Target, a cupin from Betaproteobacteria: MTTQGFVASHAKDARFERGLRSFFEYRDLGIHEATQGRVAAHVIRAAGGAAFLSQPHLHRTAFQLVYVLKGWIEFEYEGQGVVRLEAGSCVYQPPGIRHQELGHSDNVELFEVVLPGDFKTEEVSSVNP

Starting minibinder, 63 residues: QWLTDEELRAQLLRTIAEFERDVAEAAAAGGPAGEEAYAEYSYKLRRRQRLLERVEERMRRAQ

This is the structural model for those sequences.
């Protein structure tokens, strides 16, 4: 019988990683491993460099929360229009809501929690069908 | 129910194979959407590969 893991992640030990062509870096908070993939949580920040390119998409999640730690980010959401999130803002993204990032500040940092931790993303043709 | 290390290893091998296919499909698609998908799936793949390494190390130490 296994037990649920305990984890504490400290900013002083943070390591950010980027995807090969991502304009964001990700700091894994250890939640995915501790929960055996049931939940993922990250601090996400702008990577700098290459031109920002984003496409409309949706995530196959049961739960997704984003909290802005620094800077700002803008999204267009299905049925909600353009939403600008600044430090201290929090958004709940319902399962399957279509959205597209419109831009972010160079210093943006976000905290994200998502279930399941291994969710898939689907590209869509537009934010509002 | 939480998985044993052996069960977790088996699950990780299956999901690694799934994300390897997703990475390949994203690379073949190209364009902005393909590049975005590639970055996402590559990160998720690497995360699982590292977890697999840790699980296998734990199993070796338990031998």
């Amino acid at each position: 019988m296994t037990t649920q893991g305990f984890v504490a992640s400290h900013a002083k030990d943070a390591r950010f990683e980027r995807g090969l062509r991502s304009f964001f870096e990700y700091r894994d908070l250890g939640i995915h491993e501790a929960t055996q993939g049931r939940v993922a949580a990250h601090v996400i920040r702008a990577a700098g460099g290459a031109a920002f390119l984003s496409q409309p998409h949706l995530h196959r999640t049961a739960f997704q929360l984003v909290y802005v730690l620094k800077g700002w980010i803008e999204f267009e959401y299905e049925g909600q229009g353009v939403v600008r999130l600044e430090a201290g803002s929090c958004v709940y993204q319902p399962p399957g809501i279509r959205h597209q990032e419109l831009g972010h500040s160079d210093n943006v940092e976000l905290f994200e929690v998502v279930l399941p931790g291994d969710f898939k993303t689907e590209e869509v043709s537009s934010v509002n069908p | 129910q939480w998985l044993t290390d052996e069960e977790l290893r088996a699950q990780l091998l299956r999901t690694i194979a799934e994300f390897e296919r997703d990475v390949a499909e994203a690379a073949a698609a190209g364009g902005p959407a393909g590049e975005e998908a590639y970055a996402e799936y590559s990160y998720k793949l690497r995360r699982r590969q590292r977890l697999l390494e840790r699980v296998e190390e734990r199993m070796r130490r338990a031998q």

The site combined a short target helix (H32 to T35), strand residues including Y26, D28 and H42, and loops spanning E17 to R21 and G117 to K120. The binder met it mainly through its second helix, helped by its first helix and N-terminal loop. All structures and binding outcomes here were predicted, not measured.

## Candidate 1

In D22->L/A39->M/E40->W, binder D22 had formed a salt bridge with target K120, A39 had grazed target L20, and E40 had hydrogen-bonded to target T121. The candidate was predicted to underperform the starting design, which remained the working design. M39 and W40 packed against target L20 and Y26, while L22 found no steady partner. The added packing apparently did not repay the lost polar contacts.

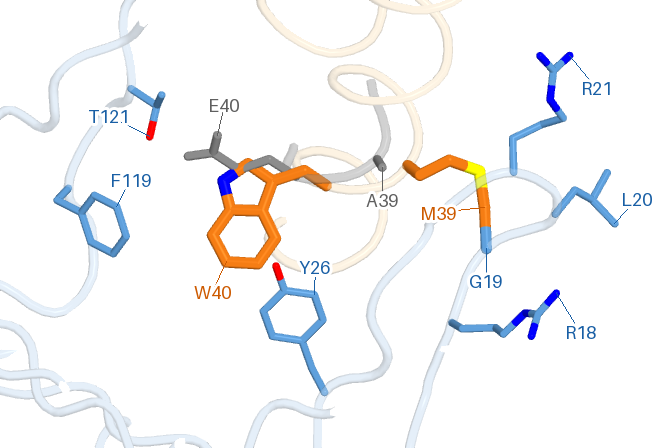
E40->W and A39->M near target L20, Y26 and T121, with old side chains gray, new ones orange and target residues blue. Throughout, dashed lines are the polar contacts of just the one model drawn; some don't hold up in repeat predictions, and the text doesn't count them.

## Candidate 2

A39->K/E40->K/L51->I changed binder residues lying by target L20, T121 and E33, respectively. Versus the working design, it was predicted to be the weaker binder. It could not be placed reliably, perhaps because the added lysines faced a region already holding target R21 and K120.

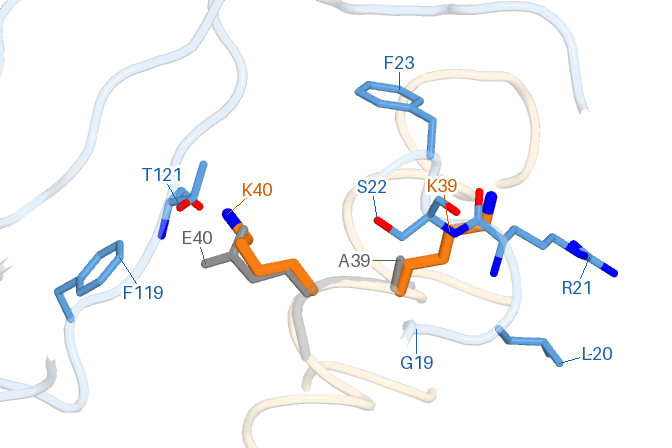
E40->K and A39->K, laid onto the earlier pose, near target L20, R21 and T121.

## Candidate 3

F19->D/E40->L/R47->K altered the binder's packing on target K120, hydrogen bond to T121 and salt bridge with D118. In the prediction, this made binding far inferior to the working design's. No dependable pose emerged. Lysine keeps arginine's charge but lacks its flat, hydrogen-bonding head, which may have contributed.

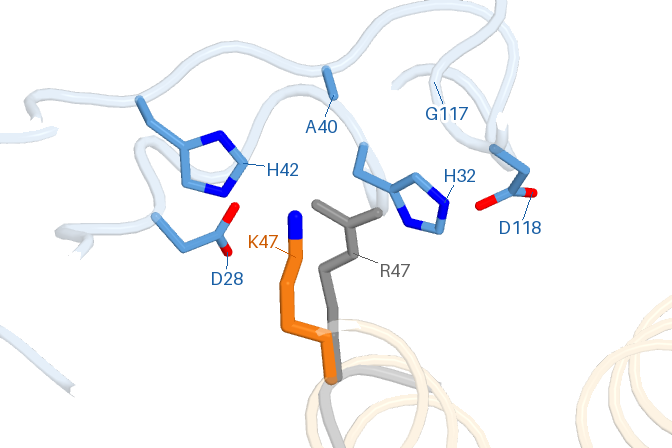
R47->K, laid onto the earlier pose, near target H32, G117 and D118.

## Candidate 4

Before E36->Q/K44->F/R58->Y, binder K44 hydrogen-bonded to the target's F119 backbone, while E36 and R58 only brushed the target. Computed binding was lower, and the pose was uncertain. Phenylalanine's side chain cannot donate that hydrogen bond, a plausible cause.

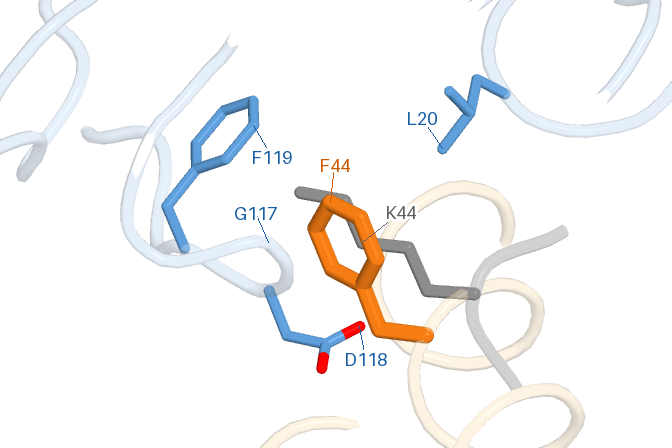
K44->F near target D118 and F119.

## Candidate 5

E36->L/Y43->S/K44->L replaced the binder's lightly engaged E36 and its hydrogen-bond partners for target H42 and F119. The modelled binder underperformed the working design. Its placement was unresolved; serine was probably too short to replace tyrosine, and leucine offered no polar tip.

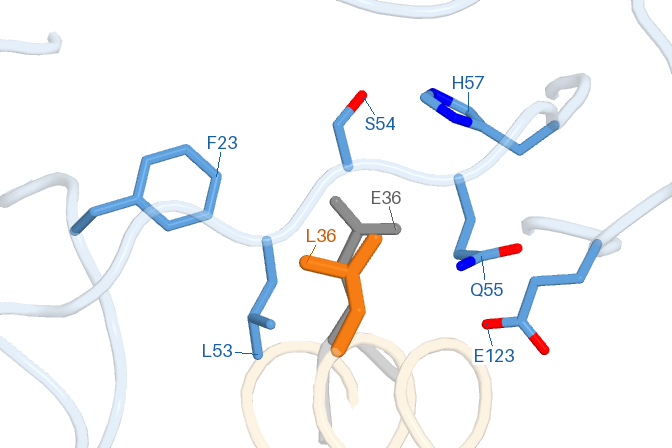
E36->L near target L53, S54 and Q55.

## Candidate 6

In Q1->D/R48->L/R50->L, the binder's Q1 backbone had bonded to target R38, and the arginines had paired with target D118 and E17. This variant was predicted to be much the weaker binder. It had no trustworthy pose, possibly because leucines left those acids without their partners.

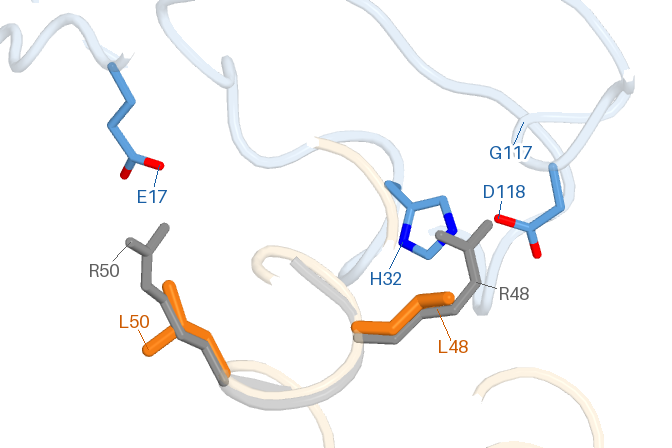
R48->L and R50->L, laid onto the earlier pose, near target E17 and D118.

## Candidate 7

Y43->N/K44->D/R48->K changed the binder's contacts with target H42, F119 and D118. The mutations were expected to make binding inferior to the working design's. The binder sat differently: K48 kept the salt bridge to target D118, but N43 and D44 disengaged. That bridge alone apparently could not hold the original pose.

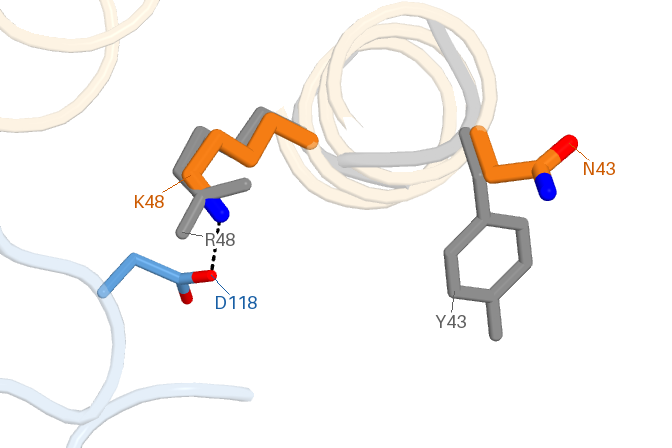
R48->K and Y43->N with target D118, the old binder laid onto the new pose.

## Candidate 8

Before Y38->N/A39->S/K44->L, binder Y38 rested on target L20, A39 grazed it, and K44 bonded to target F119. Predicted binding was lower. S39 reached target S22, but N38 and L44 held nothing steadily. Losing the lysine was again a likely factor, though never isolated.

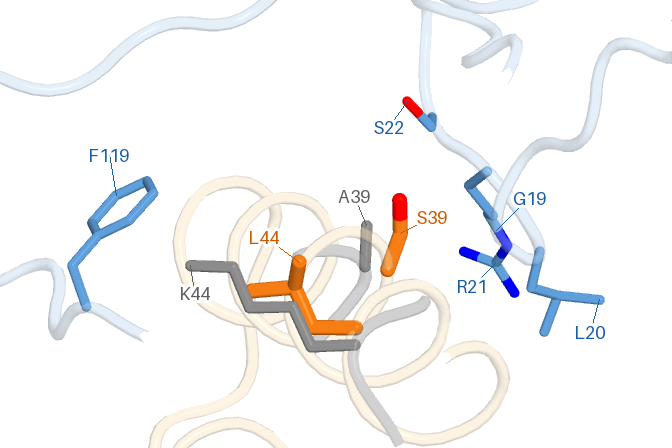
A39->S and K44->L near target L20, S22 and F119.

## Candidate 9

In E36->M/Y38->P/L51->Q, binder E36 had skimmed target L53 to Q55, while Y38 and L51 had leaned on target L20 and E33. The candidate was predicted to perform like the working design and was not kept. M36 and P38 made no lasting contact, whereas Q51 stayed against target E33 and hydrogen-bonded to H32. That gain may have offset losses that included the bonds to target T121.

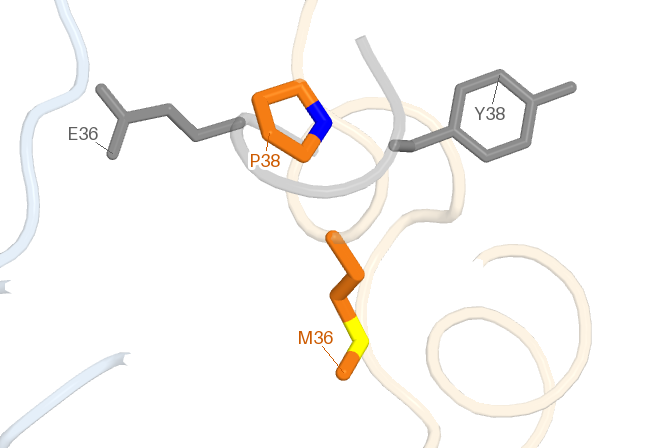
E36->M and Y38->P, the old binder laid onto the new pose, with no target residue close enough to draw.

## Candidate 10

Before T4->N/R50->Y/L51->Y, binder T4 grazed target T2, R50 paired with target E17, and L51 lay against target E33. Versus the working design, this was predicted to be by far the stronger binder, and all three mutations were carried forward.

Y51 hydrogen-bonded to target D28 and packed against H32 and E33, while N4 and Y50 had no steady partners. Binder Q11, T15 and E18 newly engaged target Q36, D118 and K120, though binder R47 let go of H32, G117 and D118. Tyrosine's broad ring and hydroxyl plausibly suited the polar patch facing position 51, but its effect was not tested alone.

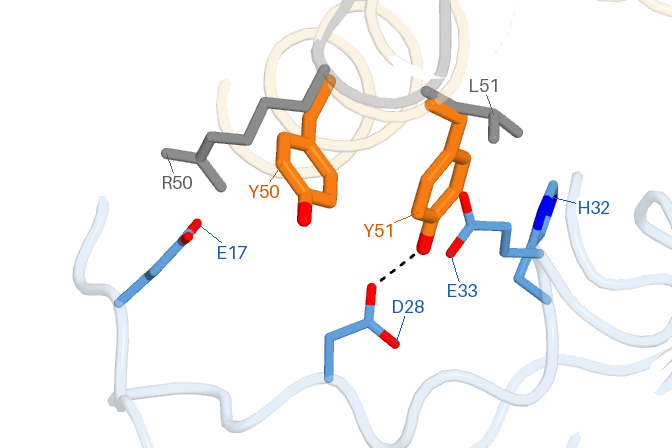
L51->Y and R50->Y near target E17, D28, H32 and E33.

## Candidate 11

In T15->Q/E36->D/Y43->F, binder T15 had touched target D118, E36 had bonded to the target's S54 and Q55 backbone, and Y43 to target H42. These changes made modelled binding far inferior to the new working design's. The pose shifted, D36 paired with target R21, and Q15 and F43 lost contact. The missing hydroxyl and shorter acid could both have mattered.

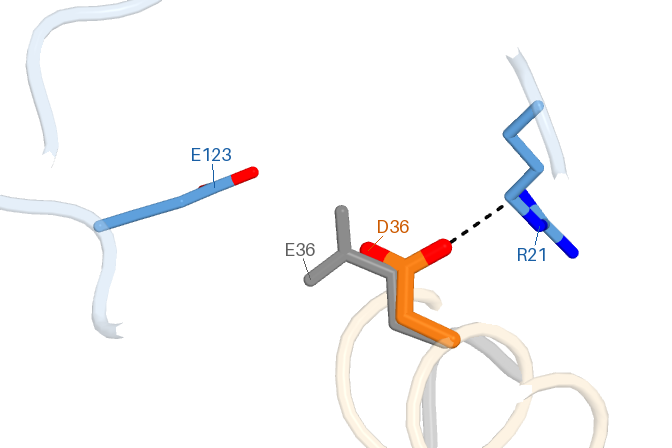
E36->D near target R21 and E123, the old binder laid onto the new pose.

## Candidate 12

E40->Q/R46->E/R48->Q altered the binder's hydrogen bond to target T121 and its salt bridges with E17 and D118. Expected binding was far lower, with no reliable placement. Binder E46 may have repelled target E17, compounding the lost charge at position 48.

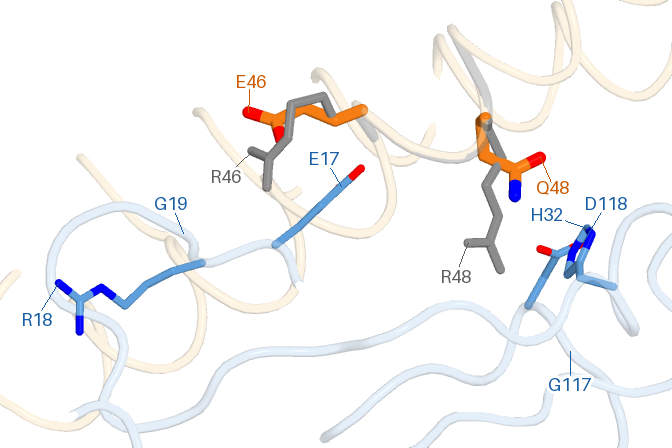
R48->Q and R46->E, laid onto the earlier pose, near target E17, H32 and D118.

## Candidate 13

D22->A/E36->D/R48->L replaced binder residues that held target K120, the S54 and Q55 backbone, and the patch of H32, G117 and D118. The candidate was computed to underperform the working design by a wide margin. It adopted another pose in which none of the new residues engaged, suggesting that the old polar contacts had helped position the helices.

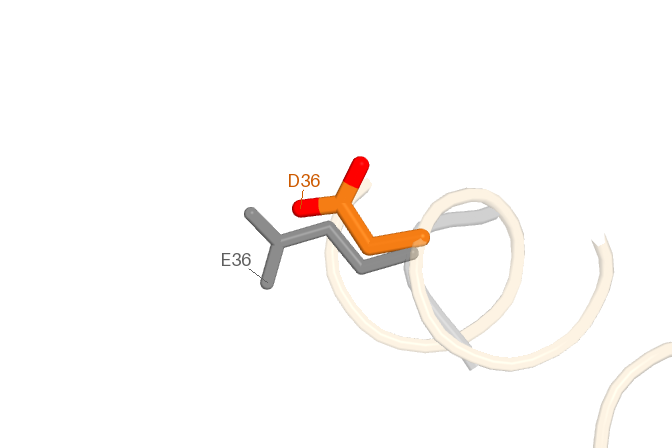
E36->D, the old binder laid onto the new pose, with no target residue near enough to show.

## Candidate 14

Before S42->G/R48->N/Y50->R, binder R48 engaged target H32, G117 and D118, while S42 and Y50 had no regular partner. This variant was predicted to be the stronger binder and became the working design.

N48 hydrogen-bonded to target D118, the restored R50 paired with target E17, and G42 stayed out of contact. Binder R47 returned to target H32, G117 and D118. The small asparagine may have made room for it, although the recovered R50 salt bridge could equally explain the gain.

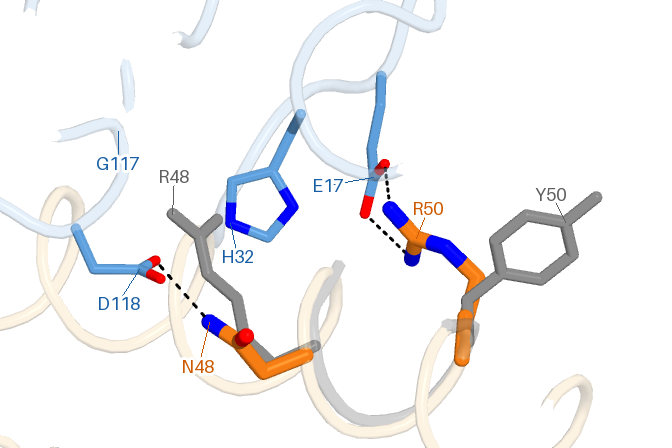
R48->N and Y50->R near target E17, H32, G117 and D118.

## Candidate 15

In F19->M/E35->L/A39->E, binder F19 had covered target D118 and K120, E35 had paired with target R21, and A39 had grazed target L20. The mutations were predicted to leave the binder inferior to the working design. E39 bonded along the target backbone from L20 to F24, but L35 merely rested on target R21 and M19 hardly reached D118. Lost aromatic packing and charge pairing, or the cost of stripping water from E39, may have outweighed the new bonds.

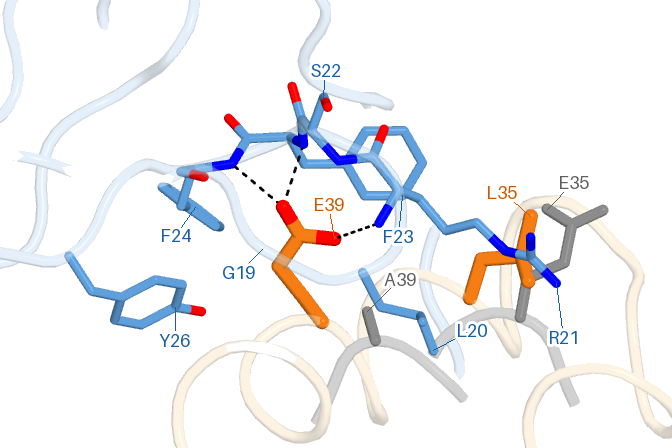
A39->E and E35->L near target G19 to F24 and Y26.

## Candidate 16

E18->K/Y43->I/Y51->K replaced the binder's partner for target K120 and its tyrosines against target H42 and H32. Modelled binding was far lower, and no convincing pose formed. Repulsion from target K120 and the loss of both rings were plausible causes.

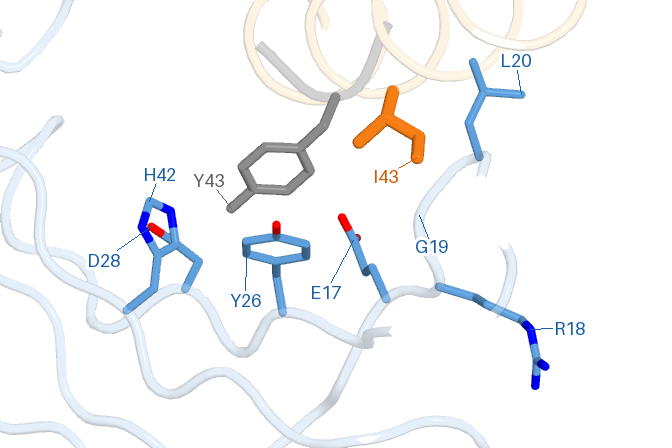
Y43->I near target E17, Y26 and H42.

## Candidate 17

Before W2->V/N48->L/A62->R, binder W2 lay across target A34 to Q36, N48 bonded to target D118, and A62 had no steady contact. The candidate was predicted to underperform the working design. V2 and L48 scarcely reached the target, and R62 found no partner. Valine was probably too small, and leucine could not replace the hydrogen bond.

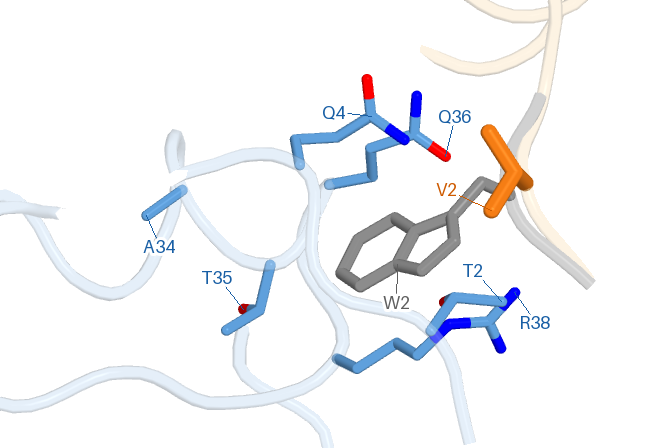
W2->V near target A34, T35, Q36 and R38.

## Final design and target preferences

Candidate 14 was the best overall, with a confidently modelled interface and predicted binding far above the start. It carried T4->N/S42->G/R48->N/L51->Y.

Final sequence: QWLNDEELRAQLLRTIAEFERDVAEAAAAGGPAGEEAYAEYGYKLRRNQRYLERVEERMRRAQ

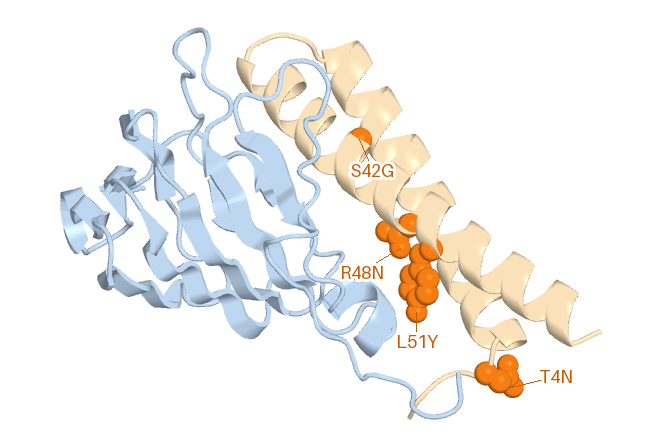
The final complex, target pale blue and binder pale orange, with side chains changed from the start as orange spheres.

Because mutations always came in groups, preferences at single positions remained inferences. The predictions favored binder tyrosines at 51, against target H32 and E33, and at 43, against target Y26 and H42. They also favored matched charges: binder R46 and R50 for target E17, R47 for D118, R54 for E33, E18 and D22 for K120, and E35 for R21. Binder K44 and E40 supplied hydrogen bonds to target F119 and T121, while binder W2 and F19 added aromatic packing. Position 48 accommodated arginine or asparagine beside target D118, whereas candidates with leucine, lysine or glutamine there fell behind.

The predictions disfavored candidates that replaced binder E40, Y43 or K44, reversed paired charges, or traded salt bridges for hydrophobic side chains, even when new contacts appeared.